# A minibinder against an HPr-like protein: which side chains matter at the interface

The target is Catabolite repression HPr-like protein from Enterocloster, and the binder is a 93-residue minibinder.

Target sequence: MVSKKFVVRHDGGMDANHAAQLVRLANQYDCNVHVEFGQKRADGKSIMNMLALGARTGDEIVIIANGPDEEYALNALEEYLDRQ

Starting design: MSRGEAERALAEVFREVARLARRERLNAVQALDKAVELLLDRFGRSDRRLFFRLVAVIVRAYAEGKGREFDQEELIRLLRSLRREGLEVIRSQ

Backbone model:
Amino acid sequence: MVSKKFVVRHDGGMDANHAAQLVRLANQYDCNVHVEFGQKRADGKSIMNMLALGARTGDEIVIIANGPDEEYALNALEEYLDRQ
Amino acid sequence: MSRGEAERALAEVFREVARLARRERLNAVQALDKAVELLLDRFGRSDRRLFFRLVAVIVRAYAEGKGREFDQEELIRLLRSLRREGLEVIRSQ
Repeated sequence: MVSKKFVVRHDGGMDANHAAQLVRLANQYDCNVHVEFGQKRADGKSIMNMLALGARTGDEIVIIANGPDEEYALNALEEYLDRQ
Repeated sequence: MSRGEAERALAEVFREVARLARRERLNAVQALDKAVELLLDRFGRSDRRLFFRLVAVIVRAYAEGKGREFDQEELIRLLRSLRREGLEVIRSQ
């Protein structure tokens, strides 16, 4: 199990476009992906769950990956988020 | 994007979601997730404002149905209702 903190940089926060792109990327990997914001937790492979987090630009989230591909998944998600 | 193109794209999205929901036995959350994904593919670059308006229809349905389990028939009826609401959104622009 690996995890890392990220700050939402996308102008619009965790909106439908941003959530869908993250979910699409997470679905390429063979591991569980979860995202925490405050006391809320989302399935990182569900767009509706991710939208329900309500994270806005500037908010801090934690991405947790657990499974065979966990480090590859976290690295890919980090690269995507860094490009934001 | 013309109104006719938007209406055809919307119909294609919901047809595909219904097909996948039956074939893969999707639950409601999975079907709504698929709907947003396909709406992004068809509208996200070509008509961004319409994309967000259509997604708002999906998000409201998710919020209203949260915690409820849908059987297949109920899910198909939900998808049909969302298509109708989406058509109204397109026609109101």

Every structure and ranking below is a computer prediction, and none has been tested in the lab.

## Helices 2 and 3 of the binder

Trial 1 starts from the original design, the first running best, and makes four mutations. In binder helix 2, D to F at position 33 replaces a side chain that hydrogen-bonds to the target's S46 and to the backbone of I47 and M48. D to N at position 41 replaces the partner in a salt bridge with the target's R24. In helix 3, F to R at position 51 and F to L at position 52 alter residues resting against A16 and D15.

The variant ranks far lower, and the starting design stays the running best. The prediction no longer settles on a reliable pose, so there are no new contacts to read. One likely factor is that F cannot replace the hydrogen bonds D33 makes, though four changes at once leave the blame shared.

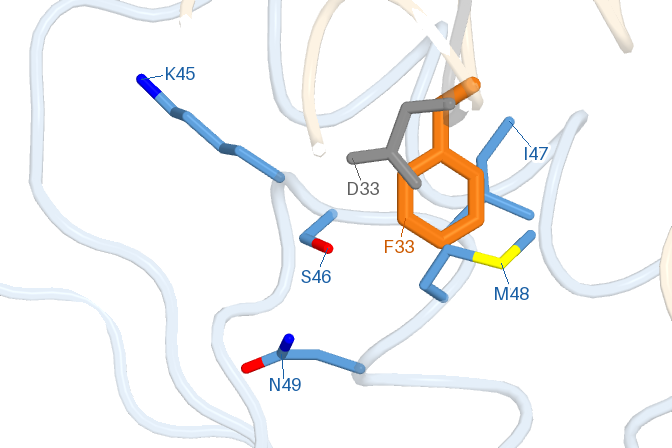
The D to F mutation at binder position 33, with the old side chain gray, the new one orange and the target's K45, S46, I47, M48 and N49 blue. In every panel, a dashed line is a polar contact in that particular model; a bond that most other predictions lack is treated as absent in the text.

Trial 2 returns to the starting design. E to I at position 37 replaces another salt-bridge partner of R24, and L to N at position 40 changes a residue lightly touching N17, A20 and Q21. Both are in helix 2. In helix 3, V to F at position 55 enlarges a side chain set against A16, and Y to I at position 62 replaces an aromatic ring lying on M48.

This one also ranks far lower and is dropped. Again no dependable pose emerges. I37 carries no charge to pair with R24, which probably hurts, but the trial cannot separate that from the other three mutations.

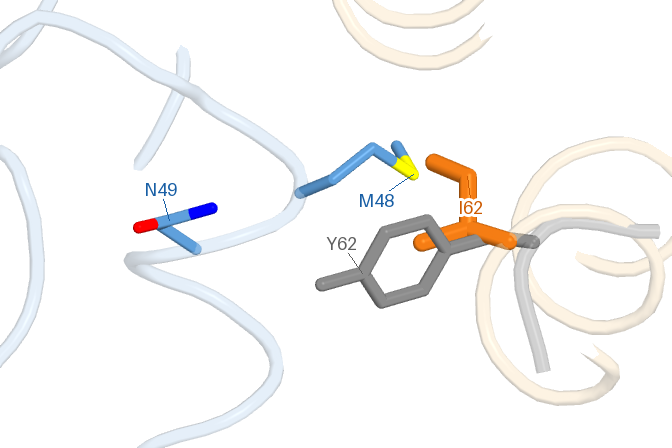
The Y to I mutation at binder position 62, shown with the target's M48 and N49.

Trial 3 tests E to S at position 37 (the R24 salt bridge), F to Q at position 52 (contact with D15), I to K at position 58 and Y to M at position 62. The last two sit in helix 3, and both old side chains rest on the target's M48.

The result ranks far lower, so the running best is unchanged. With the pose uncertain, the new contacts are unknown. A plausible reason is that K58 puts a charge where a greasy side chain had met M48.

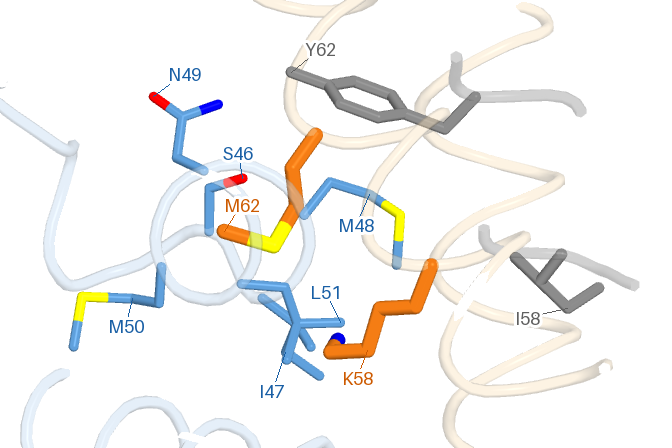
The Y to M mutation at binder position 62 and I to K at position 58, with the target's S46, I47, M48, N49, M50 and L51.

Trial 4 makes only two mutations, both in helix 3: V to A at position 55, where V touches A16, and Y to M at position 62, where Y covers M48.

Even this smaller change ranks far lower, and the running best holds. No trustworthy pose is predicted. Both replacements are still nonpolar, so greasiness alone seems not to be enough; A is smaller than V, and M lacks the ring of Y. Which loss matters more is unresolved.

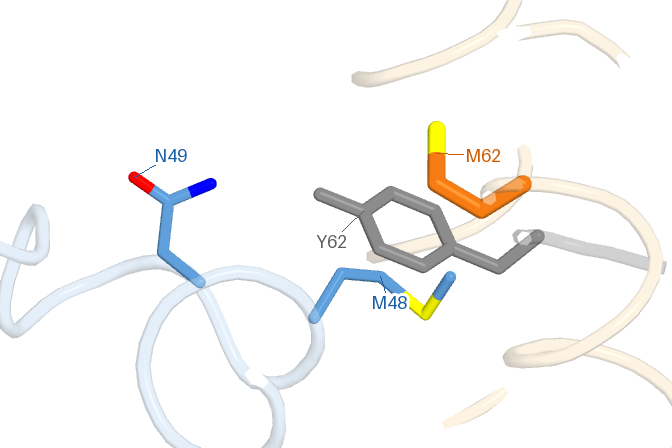
The Y to M mutation at binder position 62, next to the target's M48 and N49.

Trial 5 goes to helix 2, with D to H at position 33 and L to F at position 40. D33 holds S46 and the backbone of I47 and M48 through hydrogen bonds; L40 makes only light contact with N17, A20 and Q21.

The variant ranks far lower and is not kept. Its pose is unreliable too. H differs from D in both charge and size, so it may not fit the same hydrogen-bonding role, while F40 may be too bulky. The two effects cannot be told apart here.

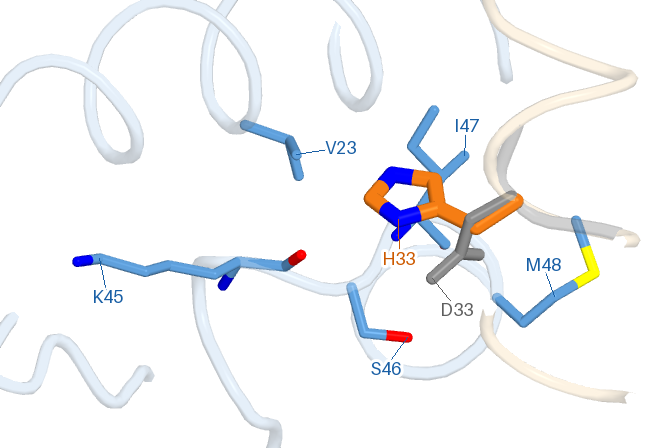
The D to H mutation at binder position 33, with the target's V23, K45, S46, I47 and M48.

## Around the target's R24 and L51

Trial 6, still built on the starting design, combines R to H at position 25, E to D at position 37, F to N at position 52 and V to L at position 59. R25 lies in a loop without steady target contact. E37 forms the salt bridge with R24, F52 rests on D15, and V59 in helix 3 only grazes the target's L51.

It ranks higher, and all four mutations are carried forward in the new running best. D37 keeps the salt bridge, and its backbone now hydrogen-bonds to R24. L59 makes firmer contact with the target's L51, as a larger greasy side chain plausibly would. H25 and N52 show no steady contact, and the gain cannot be assigned to any one mutation.

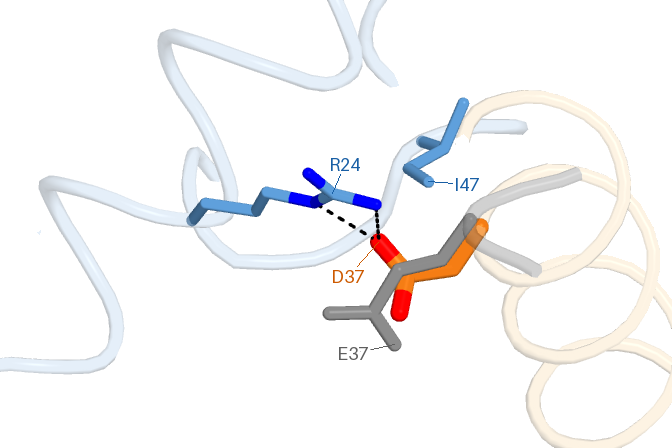
The E to D mutation at binder position 37, with the target's R24 and I47.

Trial 7 changes two acids in helix 2: D to G at position 37 and D to N at position 41. Both form salt bridges with the target's R24, and D37 also has its backbone hydrogen bond there.

The variant ranks far lower, and the running best stays put. The predicted pose is lost. Together the mutations remove both negative charges facing the positive R24, which is the likely reason, although G may also disturb the helix.

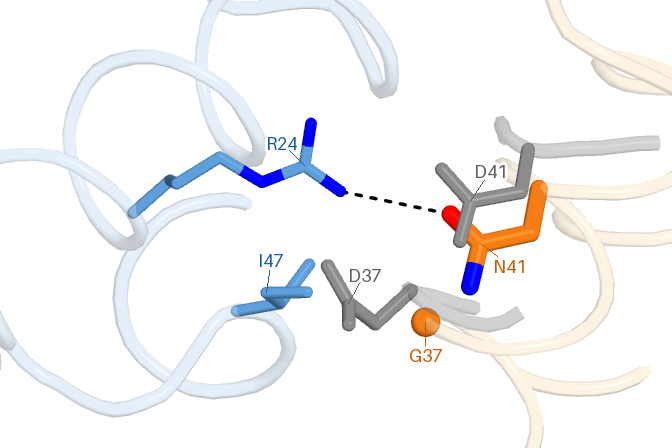
The D to G mutation at binder position 37 and D to N at position 41, with the target's R24 and I47.

## The target's A16 and A20, and the outer face of the binder

Trial 8 pairs L to V at position 40, where L now lies against the target's N17, with A to L at position 63, a helix 3 residue with no steady target contact.

The pair ranks higher, and both mutations join the running best. V40 now sits against A16 and A20, while L63 still touches nothing steadily. D37 also gains contact with I47. The shorter V may fit better beside those small alanines, but A63L could contribute in ways the contacts do not show.

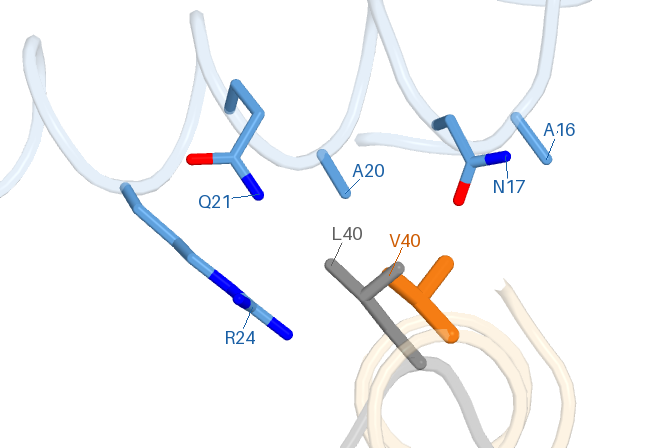
The L to V mutation at binder position 40, with the target's A16, N17, A20, Q21 and R24.

Trial 9 looks away from the interface: E to A at position 64 in helix 3 and E to Q at position 85 in helix 4. Neither E has a steady target contact.

The ranking is essentially level, so the running best keeps both original residues. A64 and Q85 make no steady contact either, which fits the flat result.

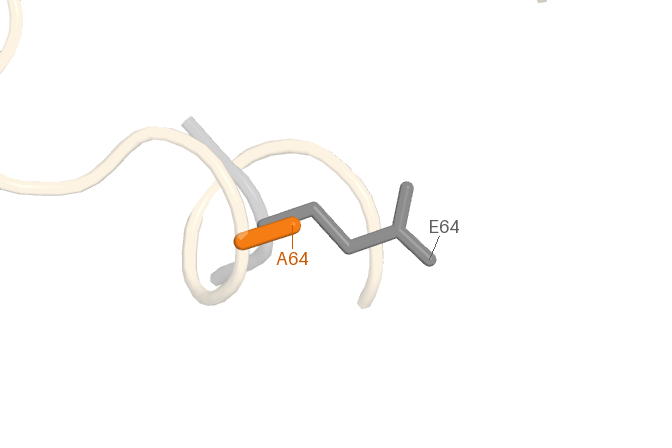
The E to A mutation at binder position 64, where no target residue is close enough to be drawn.

## Around the target's M48 and N49

Trial 10 tests V to S at position 29 and Y to F at position 62. V29, in helix 2, lightly touches S46, M48 and N49. Y62 covers M48 and, in the current running best, also hydrogen-bonds to N49.

The variant ranks lower, though not drastically so, and is set aside. F62 still covers M48 but loses the bond to N49, as expected for a ring without a hydroxyl. S29 keeps only a faint contact with S46. Either change could account for the drop.

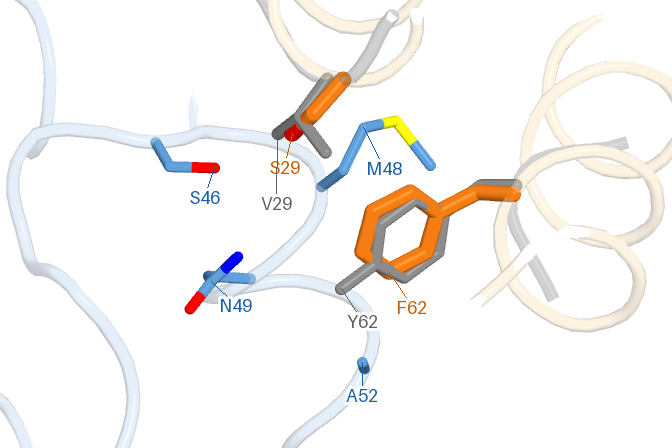
The Y to F mutation at binder position 62 and V to S at position 29, with the target's S46, M48, N49 and A52.

Trial 11 makes four mutations: D to I at position 37, G to S at position 44, I to W at position 58 and Y to D at position 62. D37 binds R24 and touches I47; G44, in helix 2, makes a backbone hydrogen bond to N17; I58 and Y62 both cover M48, with Y62 also bonded to N49.

It ranks far lower, and the running best remains. No clear pose survives. Losing the charge opposite R24 is a reasonable suspect, but so are the other three changes.

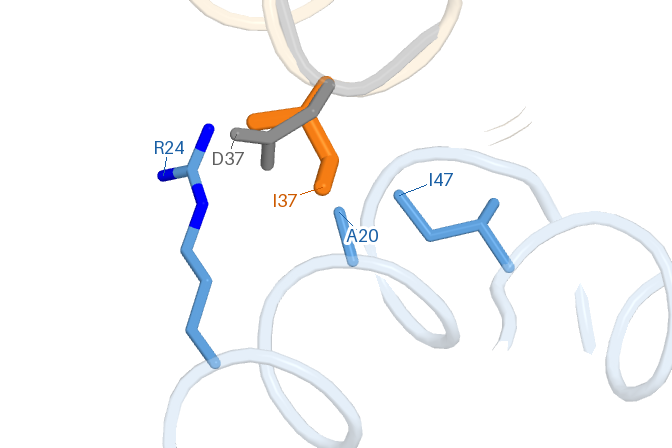
The D to I mutation at binder position 37, with the target's A20, R24 and I47.

Trial 12 combines D to E at position 37, V to L at position 40, F to Y at position 51 and Y to R at position 62. The old residues meet R24 and I47 (D37), A16 and A20 (V40), A16 and N17 (F51), and M48 and N49 (Y62).

This variant ranks far lower and is discarded, with no reliable pose. E37 and L40 were both present in the starting design, so suspicion falls more on Y51 and R62. R62 swaps an aromatic ring for a charged chain, but the trial does not isolate it.

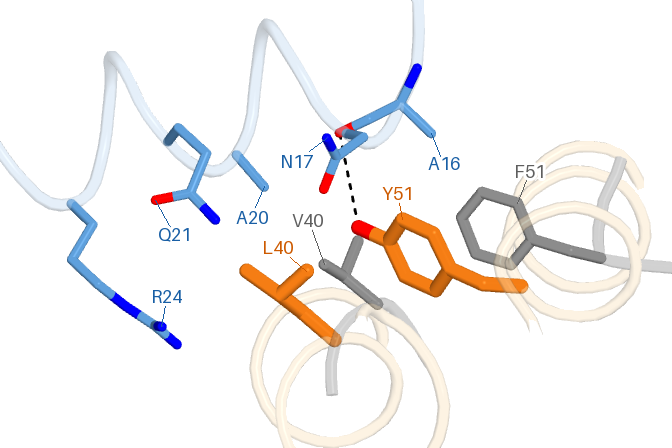
The V to L mutation at binder position 40 and F to Y at position 51, with the target's A16, N17, A20, Q21 and R24.

Trial 13 uses V to A at position 29, V to M at position 36, F to W at position 51 and L to H at position 59. V29 has its light contacts with S46, M48 and N49; V36, in helix 2, sits on I47 and M48; F51 meets A16 and N17; L59 now only brushes the target's L51.

The design ranks lower, and the running best is kept. M36 holds both old contacts. W51 hydrogen-bonds to N17 but no longer rests on A16, H59 moves to M48, and A29 touches nothing steadily. Elsewhere, L32 loses M48 and D33 loses its packing against I47. The bulk of W may be part of the problem.

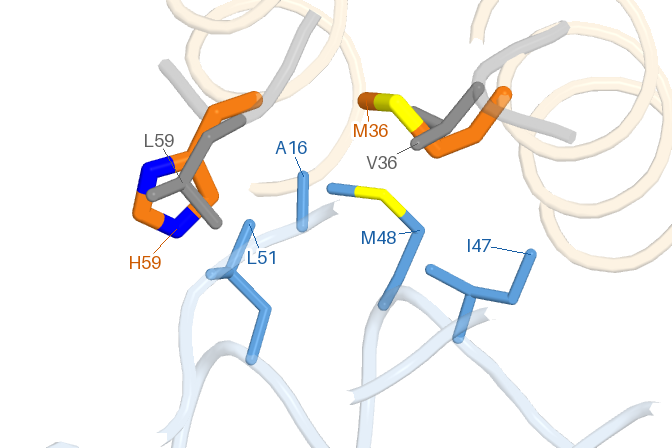
The V to M mutation at binder position 36 and L to H at position 59, with the target's A16, I47, M48 and L51.

Trial 14 has two helix 3 mutations: F to H at position 51, facing A16 and N17, and Y to R at position 62, facing M48 and N49.

It ranks far lower, leaving the running best in place, and the pose is again unreliable. Both mutations replace largely greasy rings with more polar side chains, a likely poor match for A16 and M48.

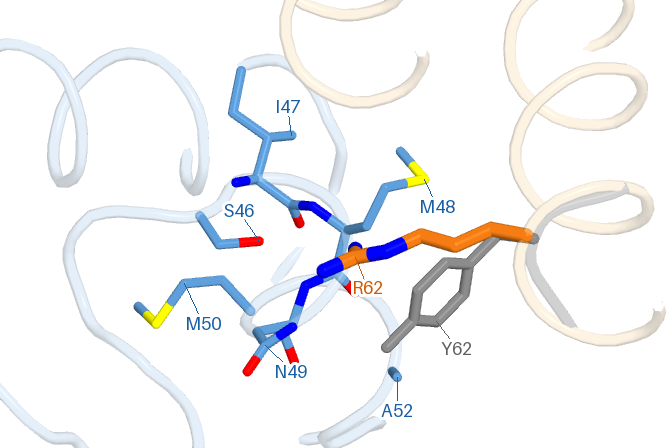
The Y to R mutation at binder position 62, with the target's S46, I47, M48, N49, M50 and A52.

Trial 15 changes helix 2 with L to D at position 32, where L rests on M48, and G to S at position 44, where the backbone bonds to N17.

The variant ranks far lower and goes no further; its pose cannot be trusted. A charged D against greasy M48 is the simplest explanation, though G44S may share the blame.

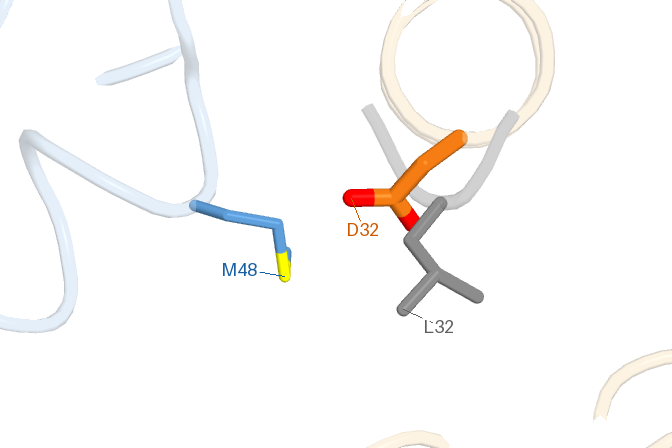
The L to D mutation at binder position 32, beside the target's M48.

## Back to the target's A16 and N17

Trial 16 makes two helix 3 mutations: R to A at position 48, where R has no steady target contact, and F to L at position 51, where F touches A16 and N17.

The pair ranks higher, and both mutations enter the running best. The binder's L51 keeps A16 but gives up N17, which A48 now lightly touches. L59 gains firm contact with the target's L51 and A52, while V36 loses M48. A smaller greasy residue at position 51 appears to suit A16, but R48A may also help.

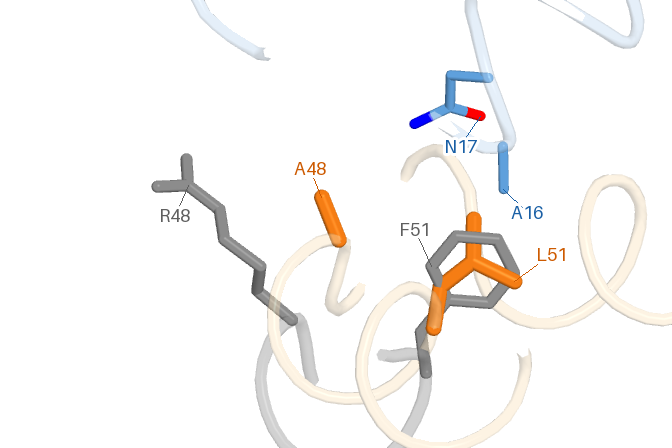
The F to L mutation at binder position 51 and R to A at position 48, with the target's A16 and N17.

Trial 17 combines D to I at position 33, V to A at position 40, N to D at position 52 and V to T at position 55. D33 has its hydrogen bonds to S46 and the backbone of I47 and M48. V40 sits on A16 and A20, N52 now hydrogen-bonds through its side chain to the backbone of A16, and V55 also rests on A16.

It ranks far lower, and the running best is unchanged. No dependable pose is found. I33 cannot make the side-chain hydrogen bonds of D33, a likely but unisolated cause.

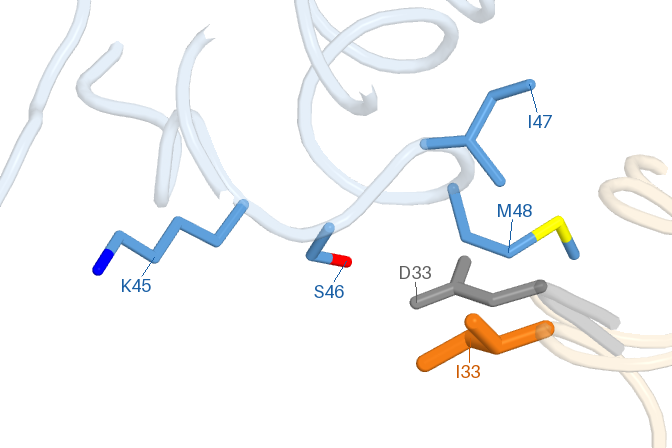
The D to I mutation at binder position 33, with the target's K45, S46, I47 and M48.

## The final design and what this target wants

The overall best is the design from trial 16, which ranks far higher than the start and has a confident predicted interface. It carries R25H, E37D, L40V, R48A, F51L, F52N, V59L and A63L.

Final design: MSRGEAERALAEVFREVARLARREHLNAVQALDKAVDLLVDRFGRSDARLLNRLVAVILRAYLEGKGREFDQEELIRLLRSLRREGLEVIRSQ

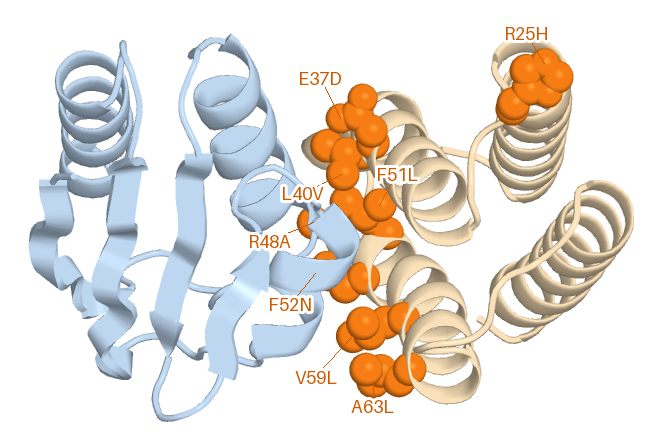
The whole final complex, with the target pale blue, the binder pale orange and the side chains that differ from the start as orange spheres.

The predictions favor acids in binder helix 2. D33 serves S46 and the backbone of I47 and M48, and every trial replacing it ranks far lower. D37 and D41 pair with R24; E also works at 37 in the starting design, but avoid uncharged replacements at either position.

Near A16 and A20, they favor modest greasy side chains: V40, L51 and V55. Larger, smaller or more polar substitutes there appear in lower-ranking trials, although L40 and F51 were tolerated earlier. N52 adds a hydrogen bond to the backbone of A16.

Over M48, the favored set is L32, I58 and Y62, with Y62 also reaching N49. Avoid charge here, and keep the tyrosine: I, M, F, D and R at position 62 all come in losing trials. V36 against I47 and L59 against the target's L51 and A52 complete the greasy contacts, and G44 is best left as G.

These lessons keep one doubt: every trial changes at least two residues, so each position's role is an inference from patterns, not an isolated effect.